# Mutations in a minibinder against calpastatin

The target was calpastatin from Pseudomonadota.

Target sequence: MVRTTKEDITRFVIAQDPVYLEVVQELMSGRKASHWIWFIFPQLRQLGRSSTAHFFGIEDLEEAKRYLSYPLLASRLRGCCKLLLKHTDLSALQILGEVDSIKVRSSATLFGNAGDDPEVFHQVLDQFYEGRPCKLTIEALKRHSTG

Starting minibinder: MRKLDEEDEVEYLAIMLEEMGFDYKRQLEENGTVSKEQIEAIVKKYIAKLNKFLKRMREQNAEYNRQ

Backbone model:
């Protein structure tokens, strides 16, 4: 097992590989049952407080774009969003719990601003969050955006 | 919790096939070739994962039907 750093995009692949099909199963069932939110639905580093949140935090919009340019990671993230969207009669709270529901909103907001094809991320915000993005994520992205 | 159906099975199978493809590609890149025994091990691993999914699907649907 190769040790990775918080600057190495492959840290997500290493964390995801042993559990990804369990993640798929939990999302398809409509009930998260194990601990994977930080590396499946990453958010900006500055929003997290724990060492795990820091390690899997996305540094900035540039890293979010690199995440989506990595085929495996992009496929997995978009796939997980599509699995969530199938639950037209459940809330994010019911699927994820309160804390992780907040993280998915933040993640969908971040990646909805990071790539050429943001539709699935906007759909997650529309279906589960009344189309309202994570304000902290938007504010952080504005601070890093200069004319 | 919802009842899982054939469409859900097809989607799980599609995801599993994609994951197997990534697993194969990584082994090819690491080793230059992939032996028959290595391919058999990949297939066995994902069959075990599929069987676990099908068992949990049956359990979830049984719980749903008892409501």
């Amino acid at each position: 097992m190769v040790r990775t750093t918080k600057e190495d995009i492959t840290r997500f692949v290493i964390a995801q590989d042993p559990v990804y099909l369990e993640v798929v199963q939990e999302l398809m069932s409509g009930r998260k049952a194990s601990h994977w939110i930080w590396f499946i639905f990453p958010q900006l580093r500055q929003l997290g407080r724990s060492s795990t949140a820091h390690f899997f935090g996305i540094e900035d919009l540039e890293e979010a774009k690199r995440y989506l340019s990595y085929p495996l990671l992009a496929s997995r993230l978009r796939g997980c969003c599509k699995l969530l969207l199938k639950h037209t009669d459940l809330s994010a709270l019911q699927i994820l719990g309160e804390v992780d529901s907040i993280k998915v909103r933040s993640s969908a907001t971040l990646f909805g601003n990071a790539g050429d094809d943001p539709e699935v991320f906007h759909q997650v915000l529309d279906q589960f969050y009344e189309g309202r993005p994570c304000k902290l994520t938007i504010e952080a992205l504005k601070r890093h955006s200069t004319g | 919790m919802r009842k899982l159906d054939e469409e859900d099975e097809v989607e799980y199978l599609a995801i599993m096939l994609e994951e197997m493809g990534f697993d194969y590609k990584r082994q090819l890149e690491e080793n230059g070739t992939v032996s028959k025994e290595q391919i058999e091990a990949i297939v066995k691993k994902y069959i075990a994962k599929l069987n676990k999914f099908l068992k949990r699907m049956r359990e979830q649907n049984a719980e749903y039907n008892r409501q």

All structures and effects on binding described here were computed, not measured, and may be mistaken.

1. The first design carried R2K+E9I. R2, in the binder's N-terminal loop, had hydrogen-bonded to the backbone of target M28 and to target H87, against which it also rested. E9, in helix 1, had no lasting contact with the target. The pair was predicted to be beneficial, and this design became the parent, the one on which further mutations were made. K2 stayed against H87 and formed a main-chain hydrogen bond with the backbone of target S29, while I9 found no steady partner. Binder E11 gained packing against target K86 and binder F53 a backbone hydrogen bond to target Q25, while binder D8 and Q60 lost their polar links to K86 and S29, respectively. A better-seated loop may explain the gain, but neither mutation was tested alone.

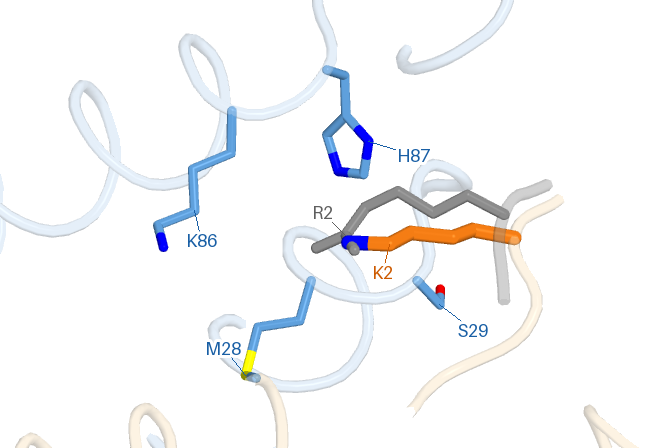
R2K with target M28, S29, K86 and H87, showing the old side chain in gray, the new one in orange and target residues in blue. Throughout, dashed lines are the polar contacts of just the one model drawn; the text counts only contacts that most of the models share.

2. R26H changed a helix 1 arginine that formed a salt bridge with target D17 while lying near the like charge of target R76. It was predicted to be deleterious. H26 made no persistent contact with the target. Histidine is shorter and mostly uncharged, so losing the bridge to D17 probably cost more than was gained by easing repulsion from R76.

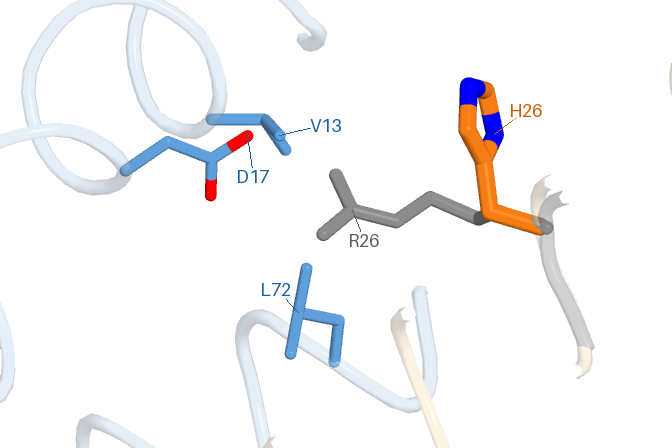
R26H with target V13, D17 and L72.

3. In helix 1 of the parent, E19 lay against target Y20 and formed a salt bridge with target R76. Replacing it with tryptophan, E19W, was predicted to be strongly deleterious. The binder could no longer be placed reliably, leaving no new contacts to interpret. A bulky indole may simply not have fitted where the slender polar side chain had been.

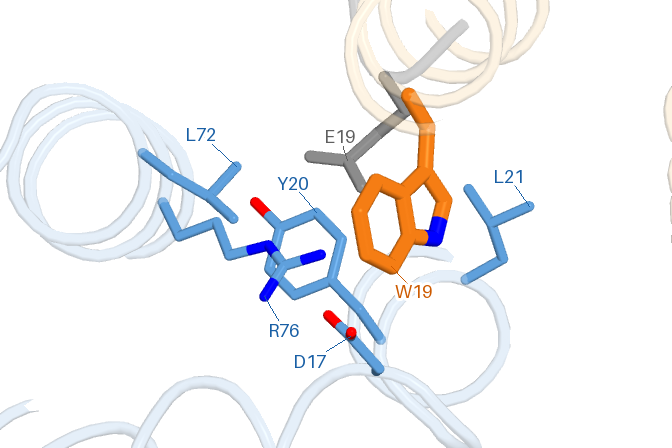
E19W with target D17, Y20, L21, L72 and R76.

4. E19Y put a tyrosine in place of the same glutamate beside target Y20 and R76. The prediction was strongly deleterious, and the binding geometry was again uncertain. Tyrosine can hydrogen-bond, but its hydroxyl sits at the far end of a rigid ring, which was presumably a poor match for the space next to R76.

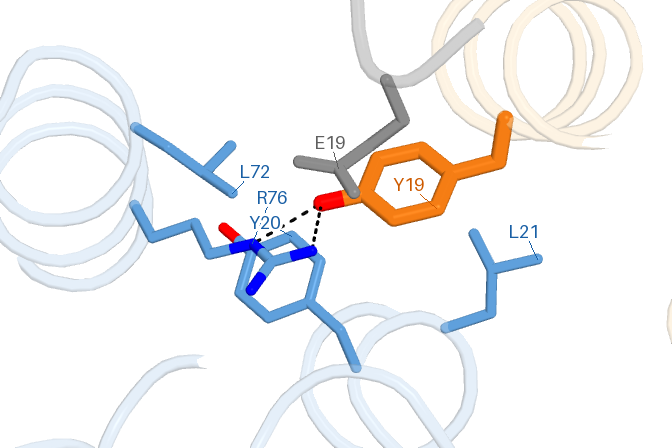
E19Y with target Y20, L21, L72 and R76.

5. R26P+K52G altered both binder helices. R26 had paired with target D17, and K52, in helix 2, had packed against target E22 and formed a salt bridge with it. Together the mutations were predicted to be strongly deleterious. Neither new residue kept a stable contact with the target. Besides removing these bridges, proline and glycine both tend to destabilize helices, which may be why this design fared worse than R26H, though their shares could not be separated.

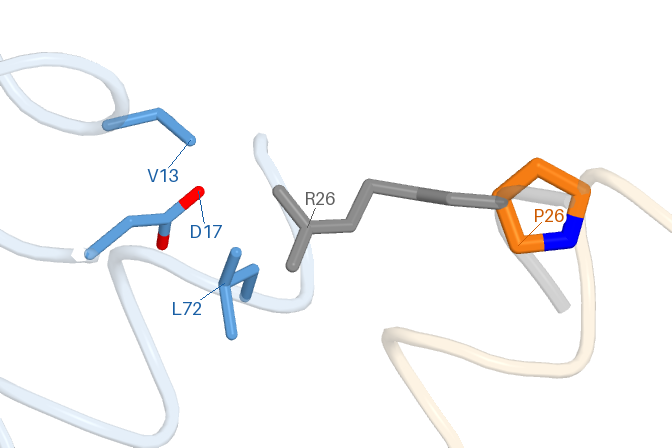
R26P with target V13, D17 and L72.

6. D8S shortened a helix 1 residue that leaned on target M28. The predicted effect was neutral, and the parent was kept. S8 only grazed M28. Binder K2 gained a hydrogen bond to target H87, while binder Y12 and Q60 lost their packing against target V24 and S29, respectively. The aspartate's charge appeared to contribute little here.

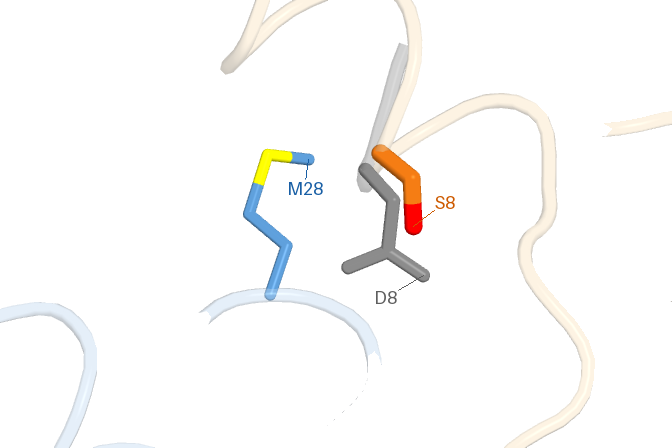
D8S beside target M28.

7. E19R reversed the charge of the binder residue that touched target Y20 and paired with target R76. This design was predicted to be strongly deleterious. R19 formed a salt bridge with target D17 instead, but its positive charge lay close to R76. The binder shifted, losing contacts from its K2, D8 and E11 to target S29, M28 and K86, respectively. Repulsion and the extra length of arginine probably outweighed the new bridge and some new packing along helix 1.

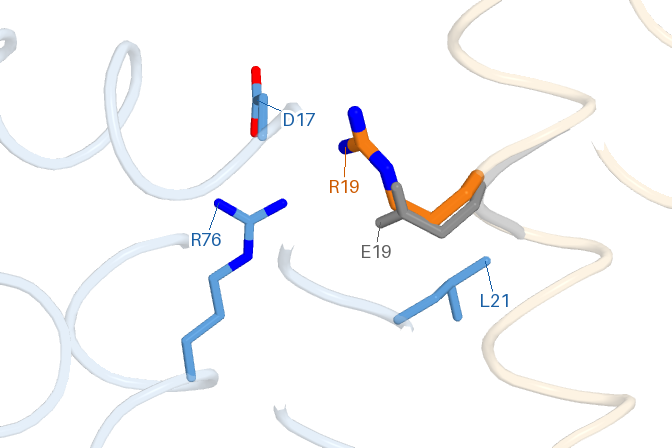
E19R with target D17, L21 and R76, with the old binder superimposed on the new pose.

8. K49, in binder helix 2, rested on target L21, and K49L replaced it with a purely hydrophobic side chain. The mutation was predicted to be deleterious. L49 still touched L21, but binder Y12 moved from L21 to target Q25, and the backbone hydrogen bonds of binder K2 and F53 disappeared. Lysine's flexible methylene chain can already cover a leucine, and a branched replacement may have disturbed the packing around it.

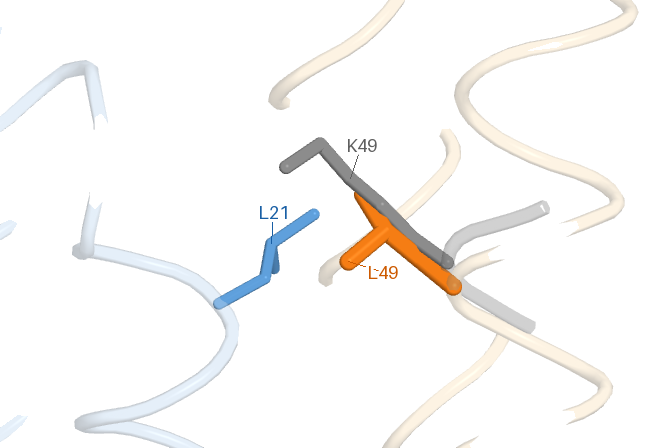
K49L beside target L21.

9. E19V+K49R changed both the glutamate that met target Y20 and R76 and the lysine lying on target L21. The combination was predicted to be deleterious. V19 packed against Y20 and L21 but offered R76 no polar partner, while R49 remained on L21. Binder I15 also lost target L83, and binder E18 lost its hydrogen bond to target S75. Leaving R76 unpartnered was a plausible cause, although K49R could have contributed.

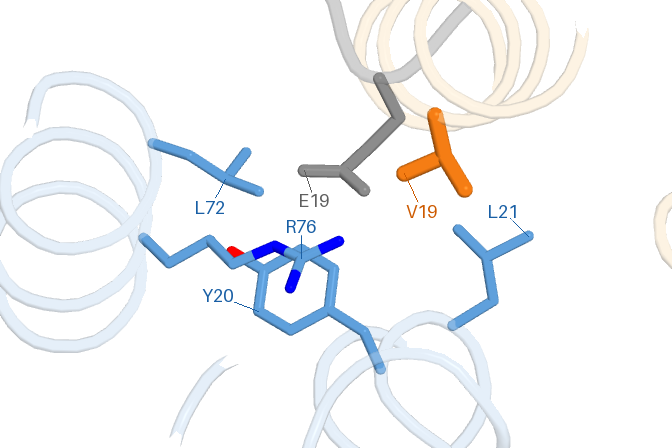
E19V with target Y20, L21, L72 and R76.

10. R56I replaced a helix 2 arginine that formed a salt bridge with target E22 and lay against target Q25. The predicted effect was deleterious. I56 kept the packing against Q25 but made no polar contact, and binder K2 and F53 lost their backbone hydrogen bonds to the target. A β-branched hydrophobic side chain may have sat poorly on this polar patch.

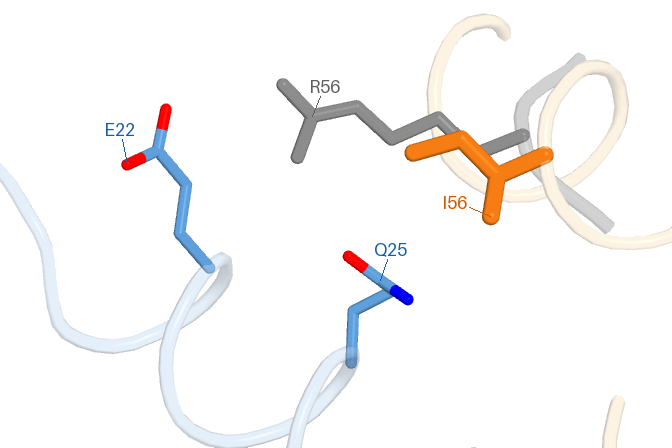
R56I with target E22 and Q25.

11. E11Q removed the charge from a helix 1 glutamate that both packed against target K86 and formed a salt bridge with it. It was predicted to be neutral and was not carried forward. Q11 preserved the packing without the bridge, and no other contacts changed. The ion pair was apparently worth little, as is common when water competes for the charges.

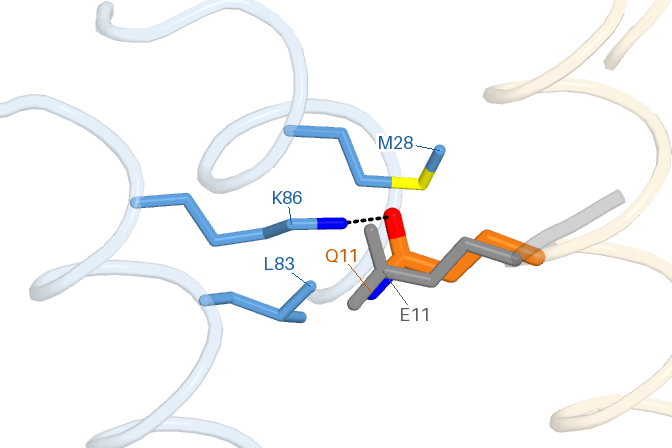
E11Q with target M28, L83 and K86.

12. R56S put a small polar residue in place of the arginine that contacted target E22 and Q25. The prediction was neutral, so the parent stayed. S56 hydrogen-bonded to Q25, while the bridge to E22 and the backbone hydrogen bond of binder F53 were lost. Isoleucine had lost both of these too, which suggested that its penalty came from its shape or lack of polarity rather than from the missing charge.

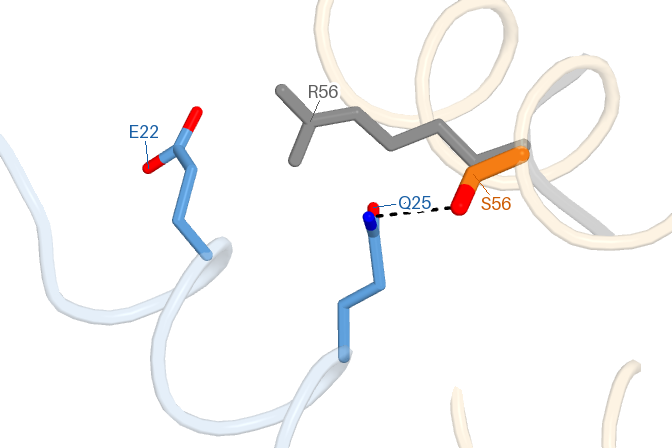
R56S with target E22 and Q25.

13. With E19K, a lysine took over from the glutamate next to target Y20 and R76. This was predicted to be deleterious. K19 hydrogen-bonded to the backbone of target D17 and packed against D17 and target L21, but its charge sat near R76. As with arginine, binder K2 lost its backbone bond to target S29 and binder E11 its packing against target K86. Both results pointed to a cost for placing a cation beside R76.

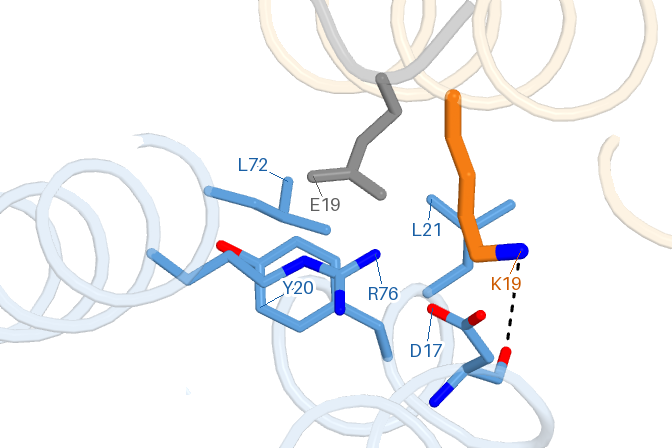
E19K with target D17, Y20, L21, L72 and R76.

14. E19Q exchanged carboxylate for amide on the binder side chain that lay against target Y20 and bridged to target R76. The mutation was predicted to be beneficial and joined R2K+E9I in the new parent. Q19 stayed on Y20 and hydrogen-bonded to R76, although binder Y12, F53 and Q60 lost packing against target V24, M28 and S29, respectively. Unlike the earlier replacements, glutamine kept both glutamate's shape and a polar link to R76. The contacts did not explain why it surpassed glutamate, though an amide may cost less to desolvate.

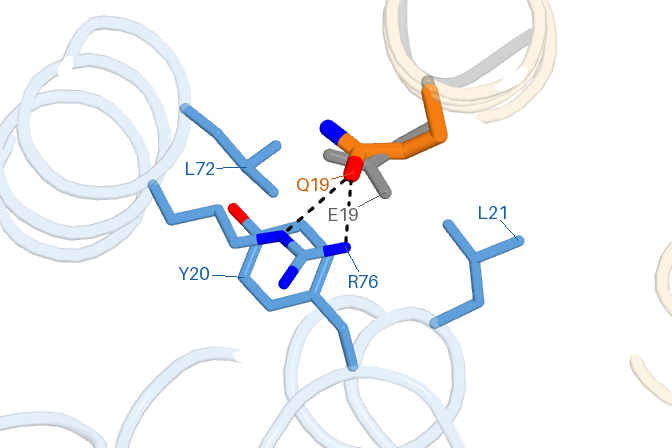
E19Q with target Y20, L21, L72 and R76.

15. Y12F removed the hydroxyl from a helix 1 tyrosine that sat on target L21 and M28. Against the new parent it was predicted to be neutral, and tyrosine was retained. F12 touched the same residues and also reached target V24. The ring, rather than its hydroxyl, seemed to be what this hydrophobic patch used.

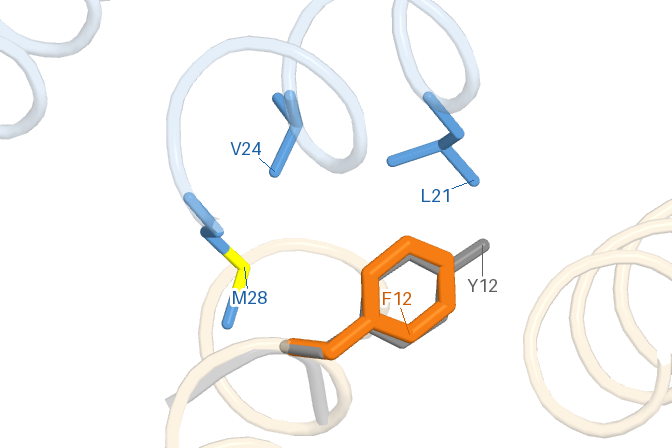
Y12F with target L21, V24 and M28.

16. E11R+F53I changed the glutamate paired with target K86 and a helix 2 phenylalanine that packed against target Q25 and made a backbone hydrogen bond to it. The design was predicted to be deleterious. R11 lay on target M28 with its charge near K86, and I53 touched target E22 and Q25 without the hydrogen bond. Binder M57 and Q60 gained contacts with Q25. Repulsion from K86, loss of the aromatic ring, or both could have been responsible.

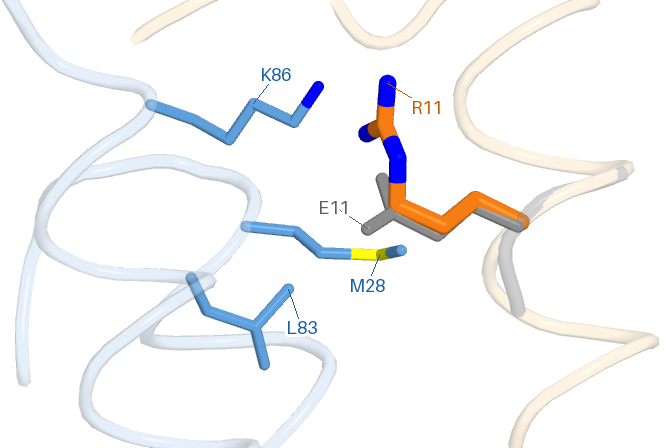
E11R with target M28, L83 and K86.

17. K52H replaced the helix 2 lysine that formed a salt bridge with target E22. Its predicted effect was neutral, leaving the parent unchanged. H52 hydrogen-bonded to E22, so a polar contact appeared to serve about as well as the ion pair.

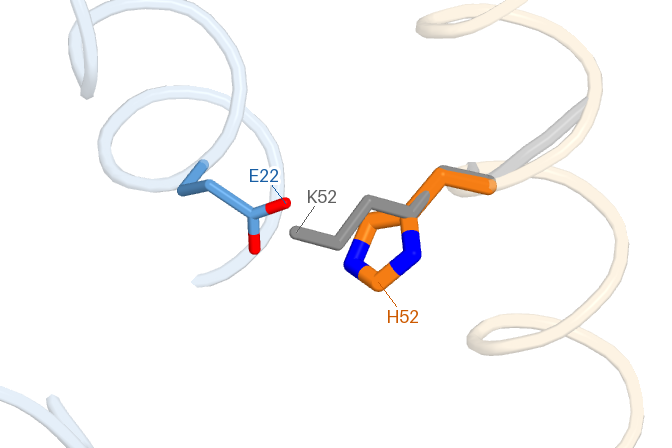
K52H beside target E22.

18. Q60N shortened by one methylene a helix 2 residue that only brushed target S29. It was predicted to be beneficial and was kept. N60 made similarly slight contact with S29, and the only other change was that binder R56 no longer packed against target Q25. These contacts did not account for the gain.

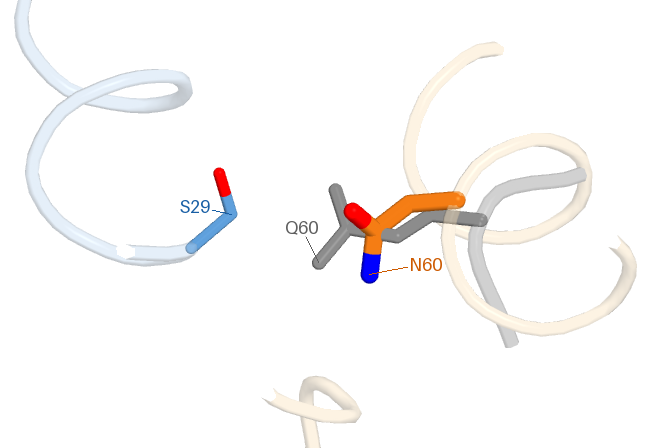
Q60N beside target S29.

The best design overall carried R2K+E9I+E19Q+Q60N. Its interface was modelled with confidence, and the mutations together were predicted to be strongly beneficial relative to the starting minibinder.

Final sequence: MKKLDEEDIVEYLAIMLEQMGFDYKRQLEENGTVSKEQIEAIVKKYIAKLNKFLKRMRENNAEYNRQ

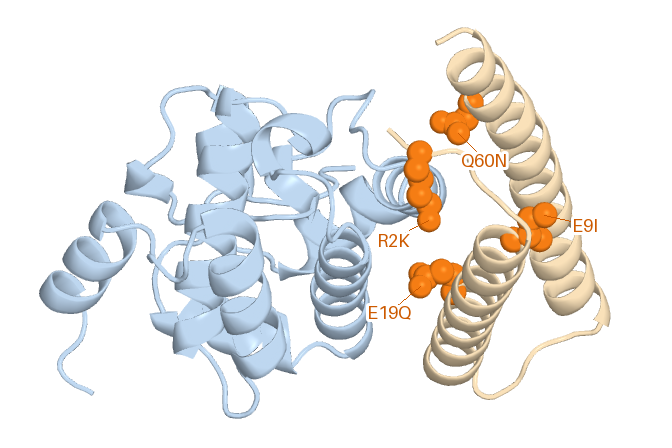
The final complex, with the target in pale blue, the binder in pale orange and the side chains that differ from the start as orange spheres.

Taken together, the predictions favored a binder that covered the target's hydrophobic helical surface and met the charges around it with suitable polar groups. In the final model, binder Y12, I15, M16, Y46 and K49 covered target L21, V24, M28 and L83, and binder F22 lay on target P71, L72 and S75. Of these binder positions only 12 and 49 were varied: tyrosine and phenylalanine both served at 12, and lysine was preferred to leucine at 49.

The clearest preference was at binder position 19, for a slender side chain that could lie on target Y20 and accept a hydrogen bond from target R76, with glutamine ahead of glutamate. Position 26 favored an arginine reaching target D17. Binder positions 8, 11, 52 and 56 each tolerated a polar residue without a full charge. K2 with I9, and N60, belonged to favored designs, though for less certain reasons. The predictions argued against aromatic or positive side chains at 19 and isoleucine at 56. On the weaker evidence of paired mutations, they also argued against valine at 19 with arginine at 49, arginine at 11 with isoleucine at 53, and helix-breaking residues at 26 and 52.